A surface that mixes exposed hydrophobic side chains with charged ones poses a chemical problem: a binder must displace water without leaving polar groups unsatisfied. The site considered here, formed by strands and a loop of a thioesterase domain-containing protein from Halomonas, was such a surface. The binder was a nanobody. All structures and effects on binding described below were computed, and none was measured.

Target sequence: MSNPFIELVGAELVEQLPGQCLWRLDRRECHGNPHGSLHGGVISTLLDVACAYSGAIPLVPLKAVEANQRPATLSLTLQFLAKAKGNSFVAKGRRTGGGKRIFFAEAQLFSDDGTLVAMAMGSFCMQQADGLHATGEPANFDSI

Starting nanobody: EVQLVESGGGLVQAGGSLRLSCVASGIIIEENAMAWYRQPPGNERDWVATILFDVTFYADSVKGRFTVSRDNAKNTLYLQMNSLEPEDTATYYCWDSSHKIWGQGTLVTVSS

Predicted complex (target, then binder):
């Protein structure tokens, strides 16, 4: 399952491994705030998905992840450290703790010149995937 | 103590190549956002290239000529510079964004 908002923003998952992930955003006109920096909402989106996907181990065996269920954000705290100038950005997420249903993660957002522009930490609730198989039947969010 | 030490600079003729090295201690290059900057004589320090984990970025002026890479076993960052031009003359610096630390720099002089 695709995430329409992530597709609208244009963020791309570059790498996902157990406990970590990388996301890339190539800047578009719609991402800017009135001052030409990356909009705070876009920054927040990148950090949120970087945290969430750092703890979401793919359940499908090979090429595709059916994302009909993904971690729900319980808390997300952000620090905006520098102006987000640049043409491209990379967010790295890392799981920092937790168990099967609740995990903790942090993320850092860098501009293409290497500047650390923002960071986040948060807590996330995994949906139980009892009904999710390679055949694609979705799990129910009500089972948190 | 975090320390970055650049090497590999020197005098080269236009069209030539050099490879710069930056050996890190006190940090793990693979886990940090690393970049190359350069300072032409009498000018400000300019961004050249960045390696962010498995993603690389380049300034427009060096795209296609310069390549940034790393050797995680040697904890070393590299900058391969091909098709050098006199405008590439500068002191080249290694930069670690997480600790905000610069190396000492290595001078590259490109003669016409």
């Amino acid at each position: 399952m695709s995430n329409p908002f992530i597709e609208l923003v244009g963020a791309e998952l570059v790498e996902q491994l157990p406990g970590q992930c990388l996301w890339r955003l190539d800047r578009r006109e719609c991402h800017g705030n009135p001052h030409g920096s990356l909009h705070g909402g876009v920054i927040s989106t990148l950090l949120d998905v970087a945290c969430a996907y750092s703890g979401a181990i793919p359940l499908v065996p090979l090429k595709a992840v059916e994302a009909n269920q993904r971690p729900a954000t319980l808390s997300l705290t952000l620090q905006f450290l520098a102006k987000a100038k640049g043409n491209s950005f990379v967010a790295k997420g890392r799981r920092t703790g937790g168990g099967k249903r609740i995990f903790f993660a942090e993320a850092q957002l860098f501009s293409d010149d290497g500047t650390l522009v923002a960071m986040a930490m948060g807590s996330f609730c995994m949906q139980q995937a009892d009904g999710l198989h390679a055949t694609g039947e979705p799990a129910n969010f009500d089972s948190i | 103590e975090v320390q970055l030490v650049e090497s590999g600079g020197g005098l080269v003729q236009a069209g030539g190549s050099l490879r710069l090295s930056c050996v890190a201690s006190g940090i793990i290059i693979e886990e940090n956002a690393m970049a190359w900057y350069r300072q032409p004589p009498g000018n400000e320090r300019d961004w050249v290239a960045t390696i962010l984990f498995d993603v690389t970025f380049y300034a427009d002026s060096v795209k296609g000529r310069f390549t940034v890479s790393r050797d995680n076993a040697k904890n070393t960052l590299y900058l391969q510079m091909n098709s050098l031009e006199p405008e590439d003359t500068a002191t080249y610096y290694c930069w670690d964004s997480s600790h905000k630390i610069w190396g000492q720099g290595t001078l590259v002089t490109v003669s016409s």

Numbering runs sequentially along each chain, not by an antibody scheme. Each round was built on and compared with the baseline, the best design up to that point.

## Round 1: L52I

The CDR2 mutation L52I was predicted to strengthen binding and entered the baseline. Leucine and isoleucine both rested on the target's Val90 and Phe110, so moving the branch closer to the backbone may have improved the fit to this hydrophobic pair. Elsewhere, binder Trp95 gained contact with target Thr115, while binder Phe53 lost contact with target Phe110.

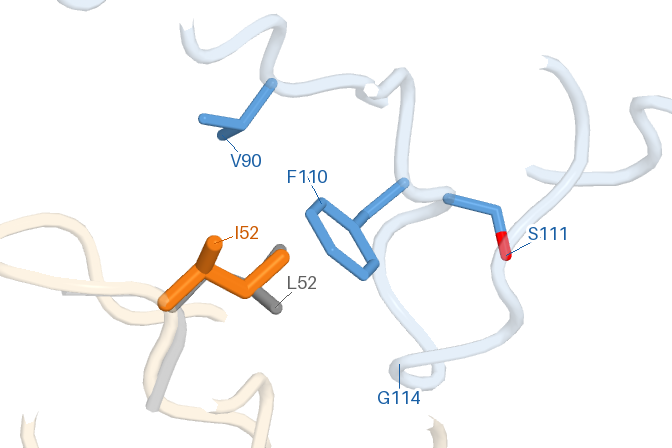
L52I, with the old side chain in gray, the new in orange, and target Val90, Phe110, Ser111 and Gly114 in blue. In every panel, a dashed line is a polar contact in that particular model; the text goes by what most predictions agree on, which may be fewer bonds.

## Round 2: E31L

With E31L in CDR1, predicted affinity decreased sharply, and the baseline kept Glu31. The glutamate had no stable partner on the target, and leucine only grazed target Lys92. Losing a negative charge near that lysine may have mattered, but the contacts did not explain so large an effect.

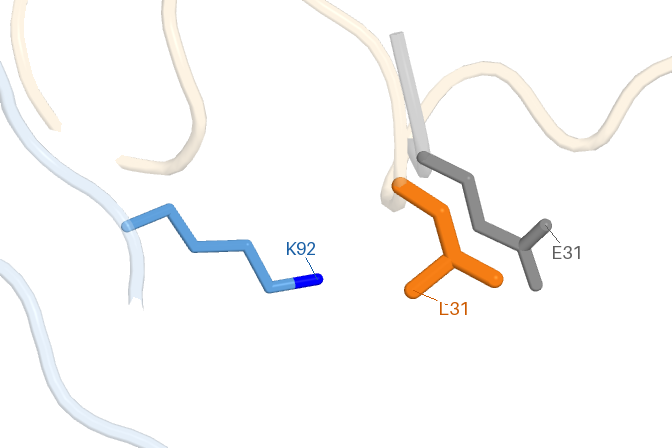
E31L beside target Lys92.

## Round 3: I52E and F57Y

The CDR2 pair I52E and F57Y ranked far worse and was dropped. Binder Ile52 had covered target Val90 and Phe110, and binder Phe57 had lain against target Ser88, Val90 and Asp112. The variant could not be placed reliably. Burying a carboxylate against hydrophobic groups is generally costly, though the added tyrosine hydroxyl may also have contributed.

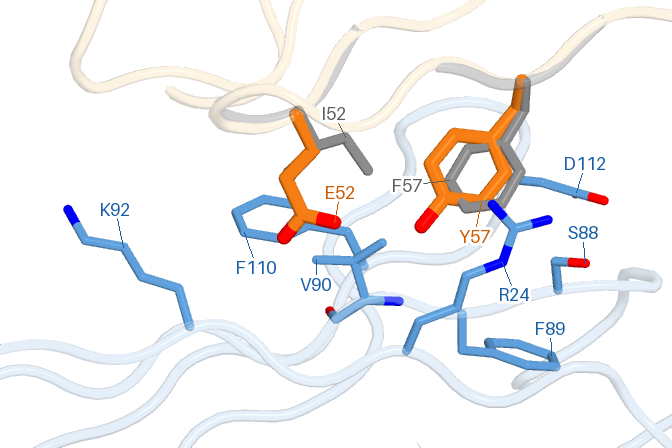
I52E and F57Y laid onto the baseline pose, near target Ser88, Val90, Phe110 and Asp112.

## Round 4: I52R and F53T

Combining I52R with F53T was computed to be highly unfavorable, so neither was kept. In the baseline, Ile52 met target Val90 and Phe110, while Phe53 met target Leu22 and Lys92. No dependable arrangement emerged for the variant. A long cation and a small polar residue probably made poor cover for this largely nonpolar patch, but their effects could not be separated.

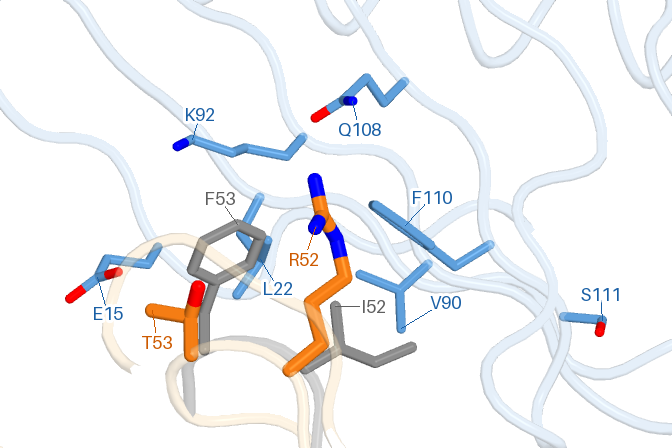
I52R and F53T overlaid on the baseline pose, with target Leu22, Val90, Lys92 and Phe110.

## Round 5: T50Q and V55Y

The variant carrying T50Q and V55Y was predicted to bind much worse, and the baseline stood. Binder Thr50 had hydrogen-bonded to the backbone of target Asp112 and nestled against Asp112 and Asp113, while binder Val55 had touched target Val90. Both replacements were larger and may have crowded the interface, although the modelled complex was too uncertain to show their contacts.

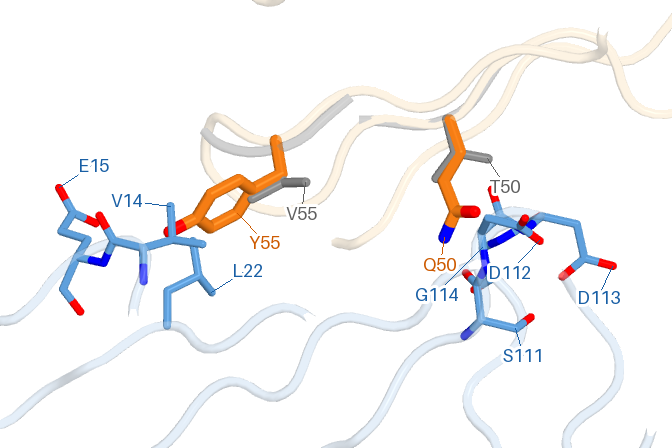
T50Q and V55Y placed on the baseline pose, near target Val14, Leu22, Asp112 and Asp113.

## Round 6: A33P

A33P in CDR1 left predicted affinity essentially unchanged, and the baseline retained alanine. Proline preserved the contact with target Phe110 and also reached Gly114. The binder's Phe53, Phe57 and Ser97 gained packing against target Phe110, Arg24 and Gly114, respectively. However, binder Tyr37 lost its hydrogen bond to the backbone of target Asp113, and binder Trp47 left Asp112 and Asp113. The gains and losses apparently cancelled.

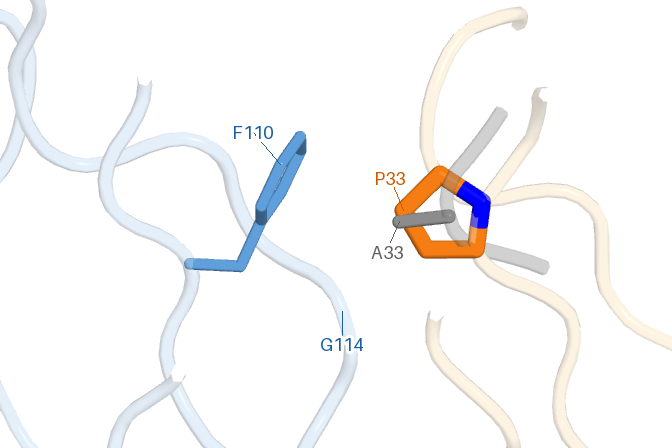
A33P with target Phe110 and Gly114.

## Round 7: A33S

A33S was predicted to weaken binding and was not adopted. Where alanine had touched target Phe110, serine met target Val14 and hydrogen-bonded to Arg24 in a shifted pose. The binder's Tyr37 lost its hydrogen bond to target Asp113, and its Thr50 and Trp95 lost packing against target Asp113 and Gly114, respectively. The hydroxyl seemed to find a partner at the expense of the hold on that loop.

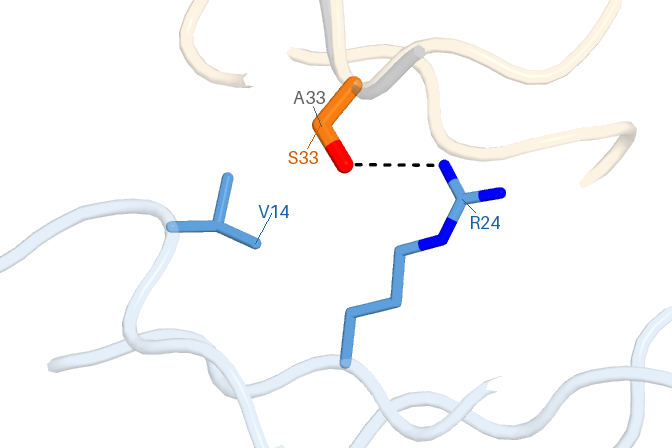
A33S with target Val14 and Arg24, the old binder laid onto the new pose.

## Round 8: V55P and F57R

Together, V55P and F57R ranked about level with the baseline, which stayed in place. Binder Val55 and Phe57 had shared target Val90, with the ring also touching Ser88 and Asp112. Now the backbone of binder Pro55 hydrogen-bonded to target Gln20, and binder Arg57 lay against that glutamine, close to the like charge of target Arg94. Because the pose was different, the tie said little about whether these residues suited the original site.

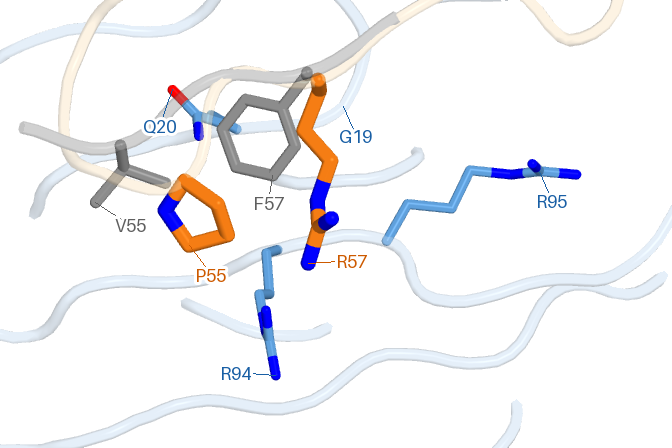
V55P and F57R near target Gln20 and Arg94, the old binder laid onto the new pose.

## Round 9: A33P and S97P

When A33P was joined by S97P in CDR3, predicted affinity increased, and both prolines were carried forward. Binder Pro33 again added target Gly114 to its Phe110 contact, and position 97 exchanged a hydrogen bond to the Gly114 backbone for packing against that residue. Binder Phe53 regained target Phe110, while the framework's Tyr37 and Trp47 lost the same contacts as in round 6.

Since A33P alone had been neutral, S97P appeared to make the difference, at least alongside Pro33. Glycine leaves its backbone accessible to a compact ring, and proline may also have stiffened the binder's loop.

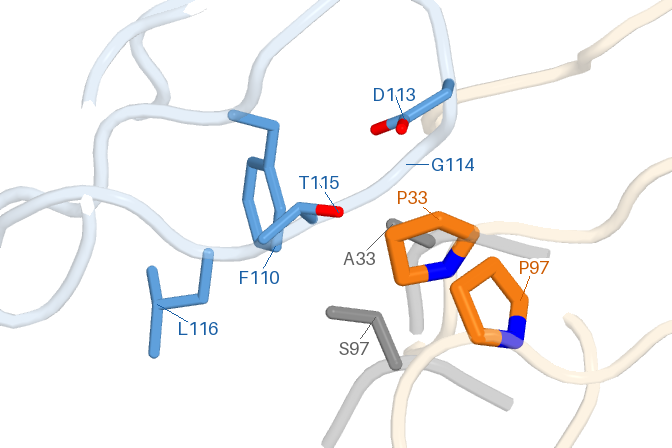
A33P and S97P with target Phe110, Asp113, Gly114 and Thr115.

## Round 10: D54G and V55I

D54G with V55I was computed to be favorable, and the pair joined the baseline. Binder Asp54 had sat near the negative charge of target Glu15, whereas glycine made no persistent contact. Binder Ile55 touched target Val14 and Val90, as valine had in the preceding baseline, but with an extra carbon. Relief of repulsion and fuller hydrophobic packing were both plausible causes, and neither mutation was tested alone.

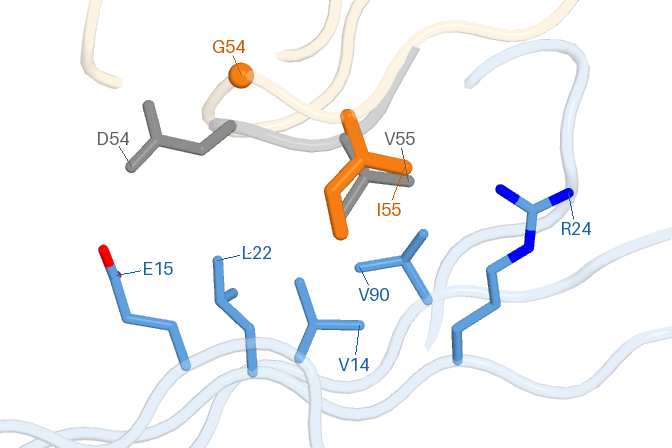
D54G and V55I near target Val14, Glu15 and Val90.

## Round 11: P97W

P97W was predicted to weaken binding greatly, so proline stayed. Proline had touched only target Gly114, whereas tryptophan spread across Asp113, Gly114 and Thr115 and hydrogen-bonded to the Asp113 backbone. Binder Pro33 lost its contact with target Gly114, which hardly accounted for the size of the drop. The indole's bulk or the loss of proline's rigidity may have outweighed the added contacts.

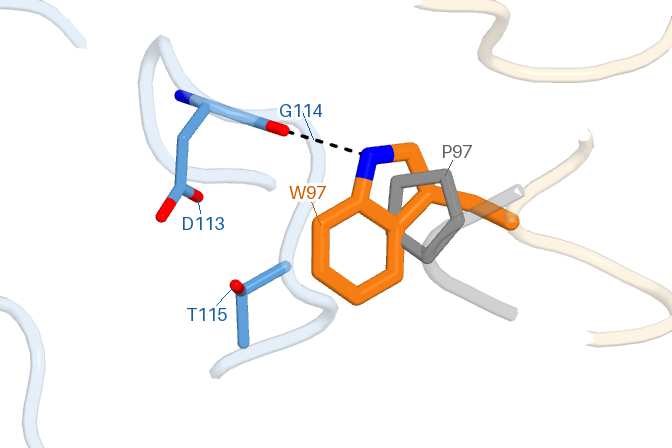
P97W against target Asp113, Gly114 and Thr115.

## Round 12: P33L

P33L ranked worse and was set aside. Leucine kept proline's contact with target Phe110 but lost Gly114. Taken with the alanine and serine results, this suggested that binder position 33 suited a side chain that was both compact and nonpolar.

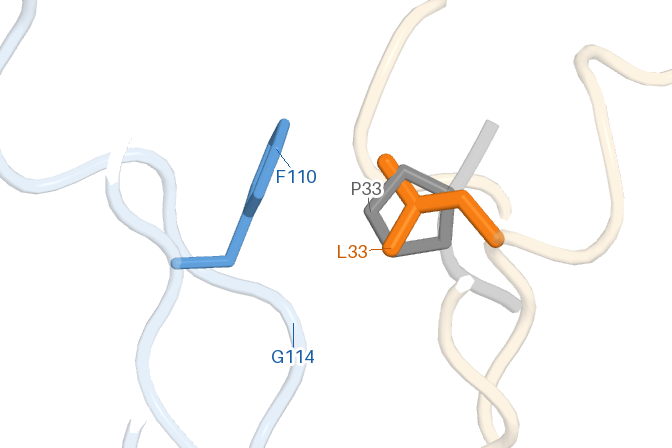
P33L beside target Phe110 and Gly114.

## Round 13: I55W and F57H

Predicted affinity decreased steeply with I55W and F57H, and both were discarded. Binder Ile55 had bridged target Val14 and Val90, and binder Phe57 had contacted target Arg24, Ser88, Val90 and Asp112. The variant's position on the target was unresolved. Tryptophan may have been too bulky, histidine too polar, or both.

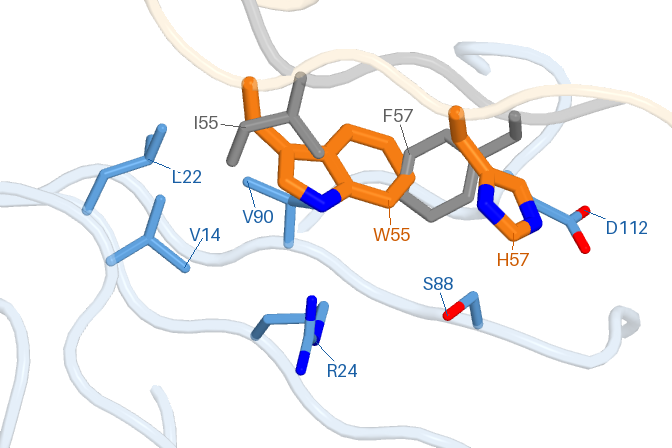
I55W and F57H laid onto the baseline pose, with target Val14, Arg24, Ser88 and Val90.

## Round 14: F57N

On its own, F57N was computed to be strongly unfavorable, leaving Phe57 in the baseline. Asparagine still touched target Asp112 and replaced packing on Arg24 and Ser88 with hydrogen bonds, but it lost Val90. Binder Ile55 also picked up target Arg24. Surface hydrogen bonds compete with water, so the new ones probably could not repay the loss of a broad hydrophobic ring.

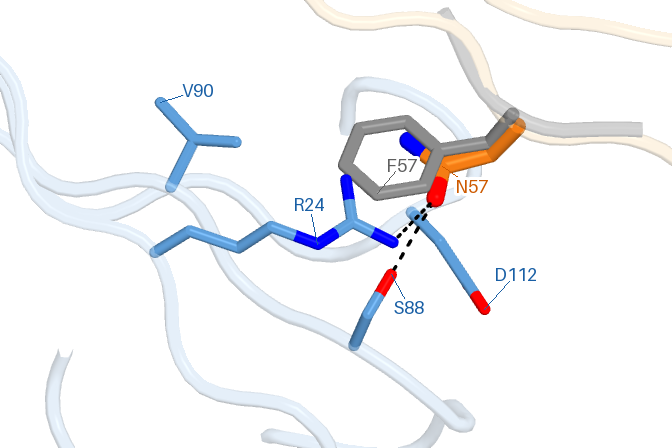
F57N among target Arg24, Ser88, Val90 and Asp112.

## Round 15: I55E and F57Y

The design with I55E and F57Y was predicted to bind far worse, and the baseline was unchanged. Binder Ile55 and Phe57 had jointly covered target Val90 and its neighbors, and no trustworthy pose was found for their replacements. Glutamate would have brought charge onto target Val14 and Val90. Both variants containing Tyr57 also introduced a glutamate, so tyrosine's own effect remained unknown.

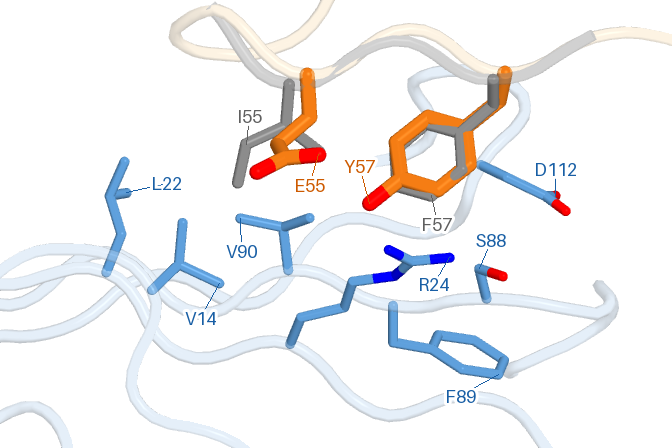
I55E and F57Y overlaid on the baseline pose, near target Val14, Arg24, Val90 and Asp112.

## The final design and the target's preferences

The best design carried A33P, L52I, D54G, V55I and S97P. It ranked far better than the starting nanobody, and its interface was predicted with confidence.

Final sequence: EVQLVESGGGLVQAGGSLRLSCVASGIIIEENPMAWYRQPPGNERDWVATIIFGITFYADSVKGRFTVSRDNAKNTLYLQMNSLEPEDTATYYCWDPSHKIWGQGTLVTVSS

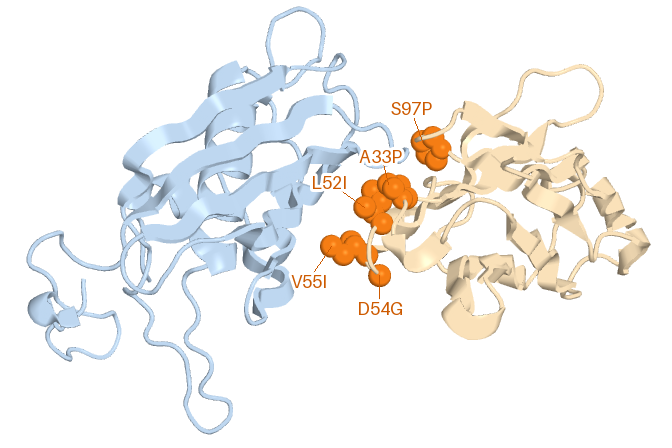
The final complex, with the target in pale blue, the binder in pale orange and the side chains that differ from the start as orange spheres.

The predictions favored a hydrophobic CDR2 over the target's strands. Branched aliphatic residues suited binder positions 52 and 55, which shared target Val90 and reached Phe110 and Val14, respectively. Aromatic rings flanked them: binder Phe53 on target Leu22, Lys92 and Phe110, and binder Phe57 on target Arg24, Ser88, Val90 and Asp112. Along the target's loop, compact residues were favored. Binder Thr50 hydrogen-bonded to the Asp112 backbone, and binder Pro33 and Pro97 lay against Gly114, with framework Trp47 adding a contact to target Asp113.

The predictions argued against serine or leucine at binder position 33, a bulky ring at 97, a small polar residue at 57, and leucine in place of Glu31. Less directly, because the evidence came from paired mutations, they favored keeping charge away from positions 52, 54 and 55, and avoiding a longer side chain at 50 or a large aromatic at 55.